Student: What is the target?

Tutor: FliS, a bacterial flagellar secretion chaperone. The site is a mostly helical surface mixing charged and hydrophobic side chains.

Student: Here is the target sequence: MYGTRYQVYQQTDILTADPKRLVMICYEEAIRNLNIAKAKYLSKEYEAKGKALQKSLNIISELRETLDFERGGEIAKHLDRLYGFMTRHIIEADQRRNVTGFSQAAAMIEELKSAWEQAFYAQPDNSHEYLSQKREGSYPLSL

And the starting antibody Fv: VH: EVQLQQSGPELVKPGASVKISCKASGYNVGLYFMNWMKQSPEKSLEWIGEIFFIIGMTTDNQKFKAKATLTVDKSSSTAYMQLKSLTSEDSAVYYCARESFAYWGQGTSVTVSS VL: DIVLTQSPASLAVSLGQRATISCRASESLRKSGYYPLQWYQQKPGQPPKVLIYASSKLYSGVPARFSGSGSGTDFSLNIHPVEEDDIAMYFCQQDANPPYTFGGGTKLEIK

A model of the two together, with the target as the first chain:
């Protein structure tokens, strides 16, 4: 079992976190598990690799299922396409035994995380926009 | 304003290669896919592939995988498509379009003359 | 590959009347609570312009006389009332799964 700083955040942080922080935690956890999967593949621990990949895929799937297409419109469609692309490339990378694909997917999530961080940081009233409610994944990226 | 500016028309001989450019402006290219389409006379549009700009990762239509290579130059916000081993069947108008397909380039005509 | 079959191939409609264009997919297009099917208008010498996305959502700046509907495998574009500016080719397109595909097109003319 892999201990991480995210297990420290489980019950208390999730129950008290605003929607923006929940998305950030999901991105961080997905990236972490992709990096674990790469490390476990290189050390030939294939069961642990598969477990880590499944955690990342589950996180992406949950982010995708929470998209609000009514409020989010084109942004929600864009995020859905990004999440679908990530899912397909992770699965293809695993099937082809291409660990570079795990790192590439992690890099895509890092870019999304960076865009969210800039939005949180750069706009003080950001909190009463699309994310004032519980709707993660509907957060507008720069247009 | 979002704009996609493609390179000009190409008249080429069979067997040659051509590289079409698509320069993006008016938005942050890093989080968007650039798509490429072919439109032959009397045929519908065909999707060639997509490239995720900041990472350079692609999804290719298998039909075009041996024909077309997609690349990007991040510093100039320009996407490229190289077509190789050209035949008369490759004569068409080629479009780039930003993902969500609301923004299209003006098209690049490629004519392969025998 | 998902095949999109448009009908009719050409359509002549009187000004002010309704034009209906059909698009049938070879398999269901439902993804994440929406249908990733778009409609485009293309005039000669121009790139396609998006009219409808997600099967029924009107793209910003497109006149309300354009509407999209449908679900599963069957989709329609409606134009009512038809105006002279609507003379064009119309295409449906799906982006549910790669390879993304287009319908064969429908030419709209005014009687």
């Amino acid at each position: 079992m892999y201990g991480t700083r995210y297990q420290v955040y489980q019950q208390t942080d999730i129950l008290t976190a605003d929607p923006k922080r929940l998305v950030m935690i999901c991105y961080e956890e997905a990236i972490r598990n992709l990096n674990i999967a790469k490390a476990k593949y290189l050390s030939k621990e294939y069961e642990a690799k598969g477990k880590a990949l499944q955690k990342s895929l589950n996180i992406i799937s949950e982010l995708r299922e929470t998209l609000d297409f009514e409020r989010g419109g084109e942004i929600a469609k864009h995020l859905d396409r990004l999440y679908g692309f990530m899912t397909r490339h992770i699965i293809e990378a695993d099937q082809r035994r291409n660990v570079t694909g795990f790192s590439q997917a992690a890099a895509m999530i890092e870019e999304l995380k960076s865009a969210w961080e800039q939005a949180f940081y750069a706009q003080p009233d950001n909190s009463h926009e699309y994310l004032s409610q519980k709707r993660e994944g509907s957060y507008p990226l720069s247009l | 304003e979002v704009q996609l500016q493609q390179s000009g028309p190409e008249l080429v001989k069979p067997g040659a290669s051509v590289k079409i450019s698509c320069k993006a402006s008016g938005y942050n290219v890093g989080l968007y896919f650039m798509n490429w389409m072919k439109q032959s006379p009397e045929k519908s549009l065909e999707w060639i592939g997509e490239i995720f700009f900041i990472i350079g990762m692609t999804t290719d239509n298998q039909k075009f995988k041996a024909k077309a290579t997609l690349t990007v130059d991040k510093s100039s916000s320009t996407a490229y498509m190289q077509l190789k081993s050209l035949t008369s069947e490759d004569s068409a108008v080629y479009y780039c379009a930003r993902e969500s397909f609301a923004y299209w380039g003006q098209g690049t005509s490629v004519t392969v003359s025998s | 590959d998902i095949v999109l079959t448009q009908s009719p191939a050409s359509l002549a409609v009187s000004l002010g009347q309704r034009a209906t264009i059909s698009c049938r997919a070879s398999e269901s297009l439902r993804k994440s609570g929406y249908y990733p099917l778009q409609w485009y208008q293309q005039k000669p010498g121009q790139p396609p312009k998006v009219l409808i996305y997600a099967s029924s959502k009107l793209y910003s700046g497109v006149p309300a006389r354009f509407s999209g509907s449908g679900s599963g495998t069957d989709f329609s574009l409606n134009i009512h009332p038809v105006e002279e500016d609507d003379i064009a080719m119309y295409f449906c397109q799906q982006d549910a799964n790669p390879p993304y595909t287009f319908g064969g097109g429908t030419k709209l003319e005014i009687k």

Tutor: Numbering is sequential along each chain. Binder residues are marked heavy or light; unmarked ones are the target's. Every structure and effect here is predicted, and none is measured.

Student: Light S32 grazes F69. Tell me if light S32I compromises predicted binding.

Tutor: No, it is about the same, so the start remains the running best. Isoleucine also just grazes F69, apparently finding little to bury.

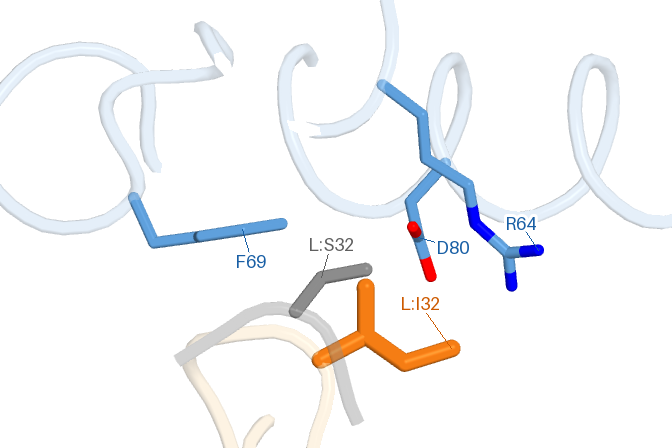
Light S32I near target R64, F69 and D80, with the old side chain gray, the new one orange and target residues blue. Dashes in these pictures mark polar contacts in a single prediction; the discussion ignores those that don't recur across predictions.

Student: Light Y34 lies against F69 and D80, hydrogen-bonding to D80. Claim: light Y34Q and the running best are predicted to bind about equally. True or false?

Tutor: False; the variant binds worse in the model. Glutamine keeps F69 but loses D80, suggesting that tyrosine's ring and hydroxyl bridge them better.

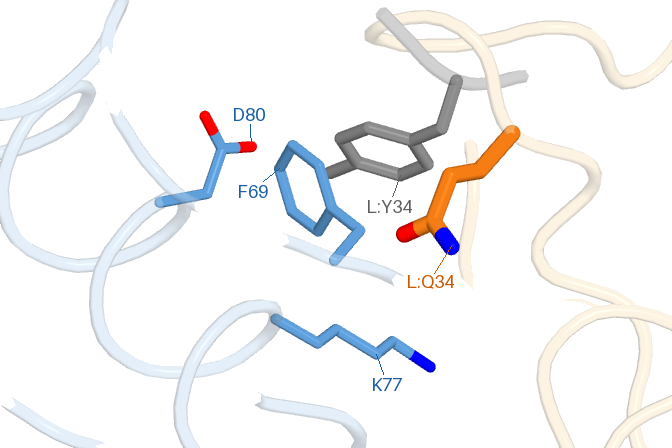
Light Y34Q with target F69, K77 and D80.

Student: Heavy I55 contacts Q104, A107 and M108. Does heavy I55V leave predicted binding unchanged?

Tutor: Yes, essentially, and isoleucine stays. The shorter valine loses A107 but keeps Q104 and M108, which seems sufficient.

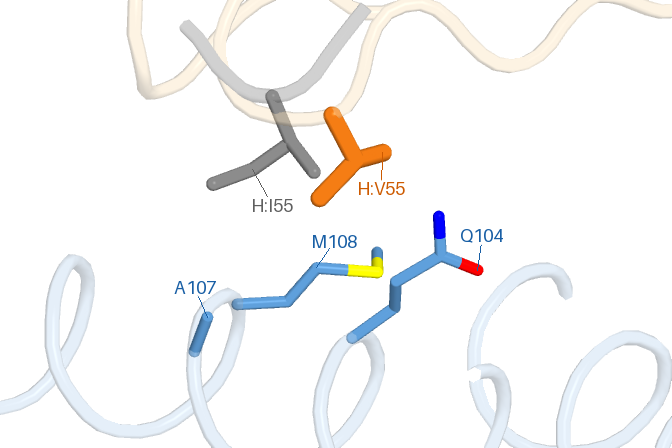
Heavy I55V with target Q104, A107 and M108.

Student: Heavy F33 rests against L82 and F85. Identify the impact of heavy F33V on predicted binding strength.

Tutor: It decreases sharply, and the binder can no longer be placed reliably. Valine is probably too small to cover this hydrophobic patch.

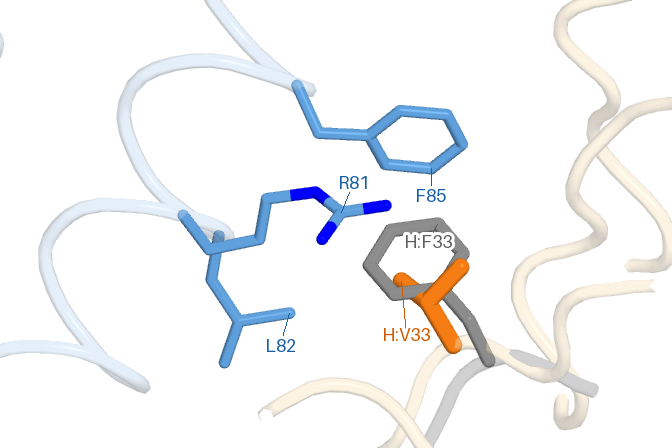
Heavy F33V with target R81, L82 and F85.

Student: Heavy L31 touches E111, and its backbone hydrogen-bonds to H78. Tell me if heavy L31Y compromises predicted binding.

Tutor: No, it is intact but no better, so leucine stays. Tyrosine keeps those contacts and reaches A115 and L141; extra contact need not bring a gain.

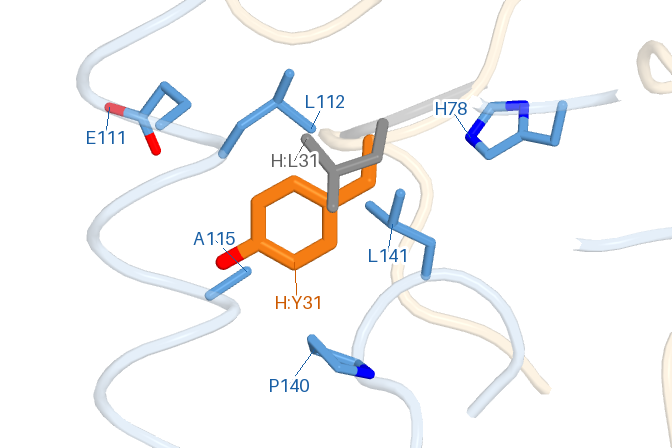
Heavy L31Y with target H78, E111, A115 and L141.

Student: Heavy E99 hydrogen-bonds to H78 and leans on H78 and R81. Claim: heavy E99S and the running best are predicted to bind about equally. True or false?

Tutor: False; the variant binds better in the model and becomes the running best. Serine's backbone hydrogen-bonds to R81, while heavy L31 gains L112 and L141, and heavy F52 gains F85. The smaller side chain may let the loops settle closer.

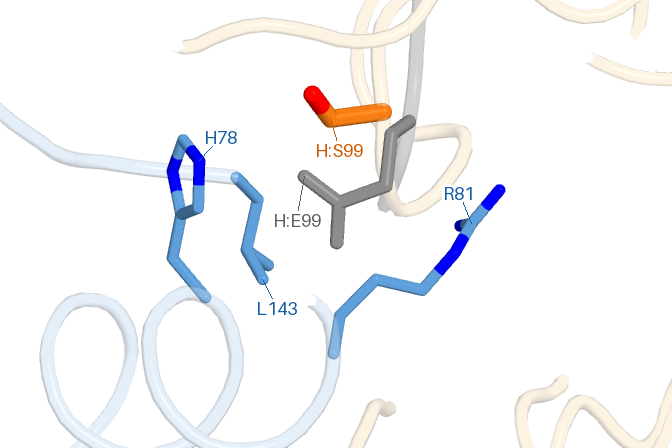
Heavy E99S with target H78, R81 and L143.

Student: Light D95 forms a salt bridge with K77. Does light D95E leave predicted binding unchanged?

Tutor: No, it goes down. Glutamate pairs with both K77 and R81, but heavy-chain contacts with F85, L141 and S142 disappear. Its extra length may unsettle the fit.

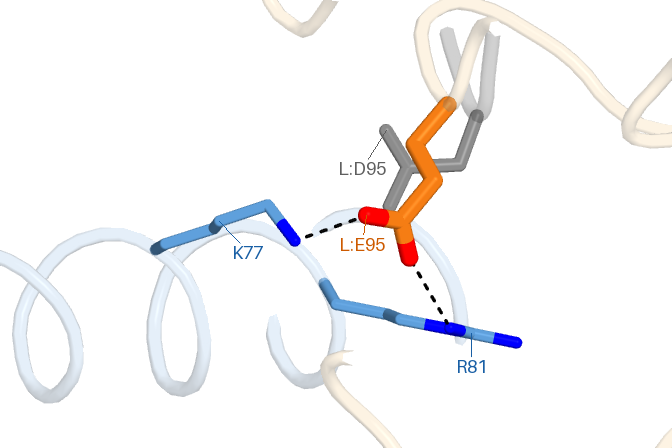
Light D95E with target K77 and R81.

Student: Light Q38 only brushes K77. Identify the impact of light Q38V on predicted binding strength.

Tutor: It decreases. Valine brushes K77 too, so direct contacts don't explain this. Heavy-chain contacts with L141 and S142 in the target's tail are lost, hinting at an indirect effect.

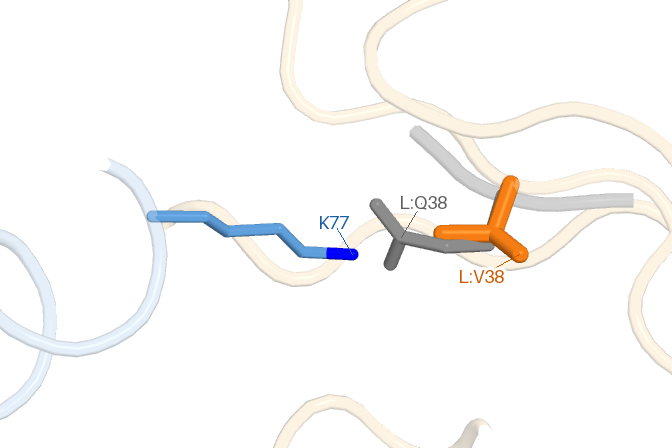
Light Q38V with target K77.

Student: Heavy Y32 touches H78 and hydrogen-bonds to the backbone of P140 and S142. Tell me if heavy Y32K compromises predicted binding.

Tutor: Yes, it is compromised. Lysine keeps those contacts, but heavy S100 loses K77 and L143. A flexible, charged side chain may support the neighbouring loop less well than a ring.

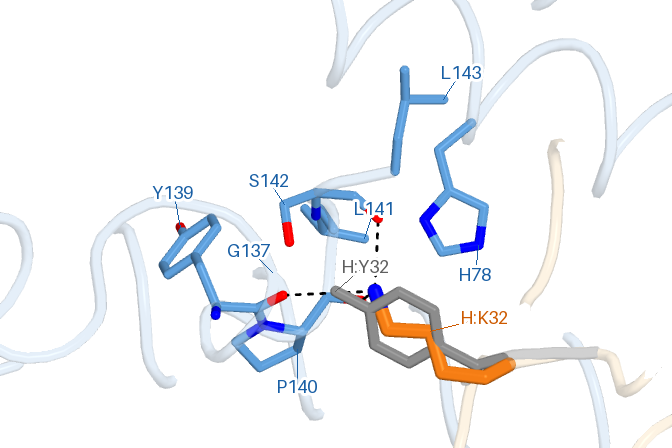
Heavy Y32K with target H78, P140, S142 and L143.

Student: Heavy N28 has no persistent contact with the target. Claim: heavy N28R and the running best are predicted to bind about equally. True or false?

Tutor: False; the variant binds far worse in the model. Arginine merely skims E129, while heavy L31 loses L141 and heavy Y32 loses H78 and S142. Its bulk or charge may disturb their shared loop.

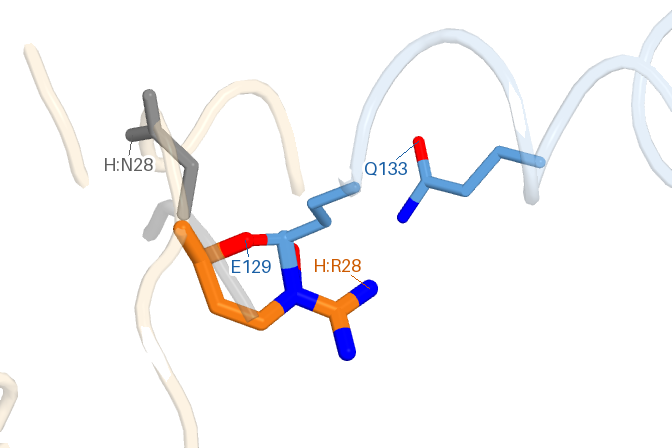
Heavy N28R with target E129 and Q133.

Student: Heavy G30 makes no lasting target contact. Does heavy G30L leave predicted binding unchanged?

Tutor: No, it drops steeply, and no dependable complex emerges. The loop may need glycine's small size or backbone freedom.

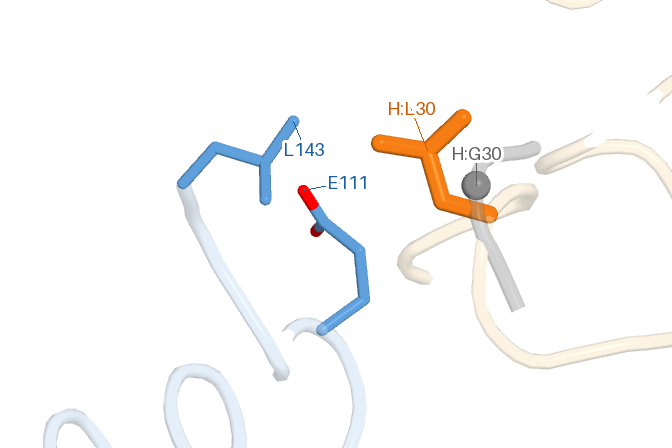
Heavy G30L with target E111 and L143.

Student: The backbone of heavy T58 hydrogen-bonds to H89. Identify the impact of heavy T58L on predicted binding strength.

Tutor: It decreases greatly. Leucine hardly reaches F85, the H89 bond is gone, and heavy F33 loses R81. Threonine's branched side chain may help hold the backbone in position.

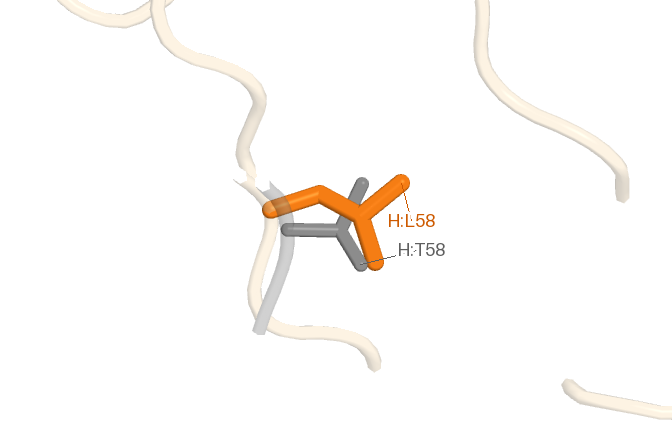
Heavy T58L, with no target residue near enough to draw.

Student: Heavy F33 now contacts R81, L82 and F85. Tell me if heavy F33W compromises predicted binding.

Tutor: Yes, it does. Tryptophan keeps those contacts, but heavy N35 loses its hydrogen bond to R81 and heavy E50 its salt bridge with R88. With valine also worse, this space seems sized for phenylalanine.

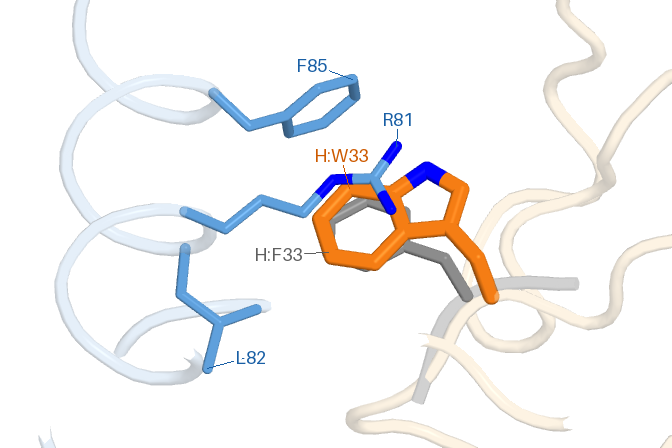
Heavy F33W with target R81, L82 and F85.

Student: Light Y53, in the framework, sits against G73, E74 and L143. Claim: light Y53W and the running best are predicted to bind about equally. True or false?

Tutor: False; the variant binds better in the model and is carried forward. Tryptophan keeps those partners and adds K77. Its broader ring probably covers more surface, outweighing lost light-chain contacts with D80 and the F69 backbone.

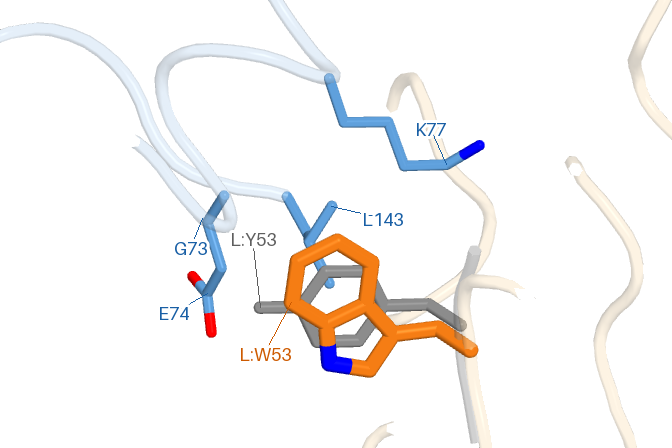
Light Y53W with target G73, E74, K77 and L143.

Student: Heavy I55 currently touches Q104 and A107. Does heavy I55L leave predicted binding unchanged?

Tutor: No, it goes up, giving a new running best. Leucine keeps A107 and trades Q104 for M108. Valine also reached M108 without a gain, so leucine's shape may suit A107 and M108 together.

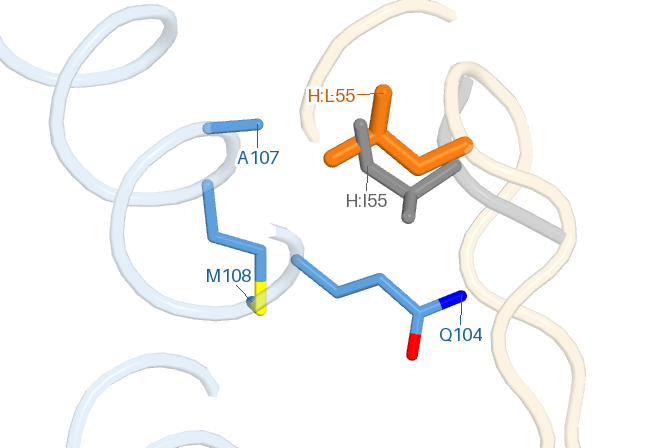
Heavy I55L with target Q104, A107 and M108.

Student: Light Y100 lies against R81 and hydrogen-bonds to it. Identify the impact of light Y100G on predicted binding strength.

Tutor: It decreases sharply. Glycine holds no lasting contact, and the binder shifts, with heavy R98 and heavy S100 engaging E74. Tyrosine probably anchors the binder at R81.

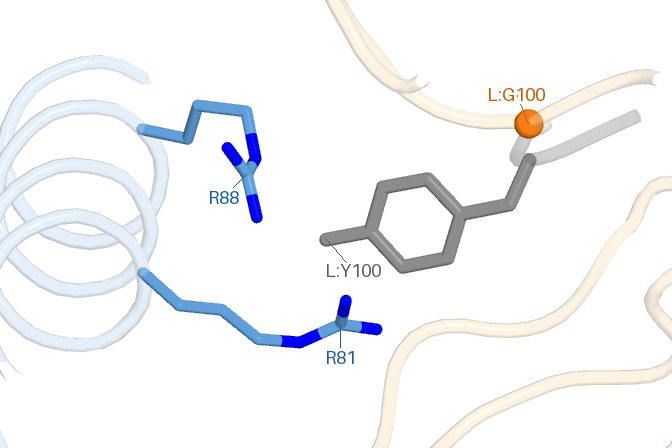
Light Y100G with target R81 and R88.

Student: Which design is best overall?

Tutor: The one combining heavy E99S, light Y53W and heavy I55L. It is predicted to bind far better than the start, with a confidently modelled interface.

Its sequence: VH: EVQLQQSGPELVKPGASVKISCKASGYNVGLYFMNWMKQSPEKSLEWIGEIFFILGMTTDNQKFKAKATLTVDKSSSTAYMQLKSLTSEDSAVYYCARSSFAYWGQGTSVTVSS VL: DIVLTQSPASLAVSLGQRATISCRASESLRKSGYYPLQWYQQKPGQPPKVLIWASSKLYSGVPARFSGSGSGTDFSLNIHPVEEDDIAMYFCQQDANPPYTFGGGTKLEIK

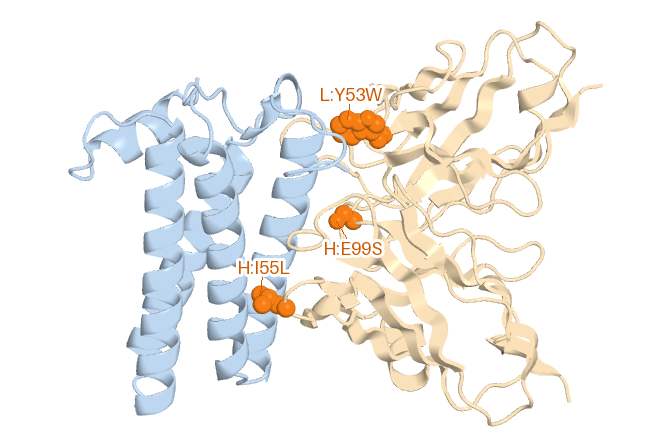
The final complex, with the target pale blue, the binder pale orange and the mutated side chains as orange spheres.

Student: What does this target want from a binder?

Tutor: The predictions favor hydrophobic cover matched to the space: phenylalanine at heavy 33 over L82 and F85, leucine at heavy 55 against A107 and M108, and tryptophan at light 53 across G73, E74, K77 and L143.

They also favor precise polar partners. R81 is held by light Y100, heavy N35, heavy E50 and the backbone of a small serine at heavy 99. K77 suits the short acid light D95, D80 the tyrosine at light 34, and H78 and the tail the tyrosine at heavy 32.

They disfavor shrinking the anchoring aromatics, enlarging heavy F33 or light D95, and putting bulky replacements at heavy N28, heavy G30 or heavy T58. Those last positions, like light Q38, appear to matter despite little side-chain contact with the target.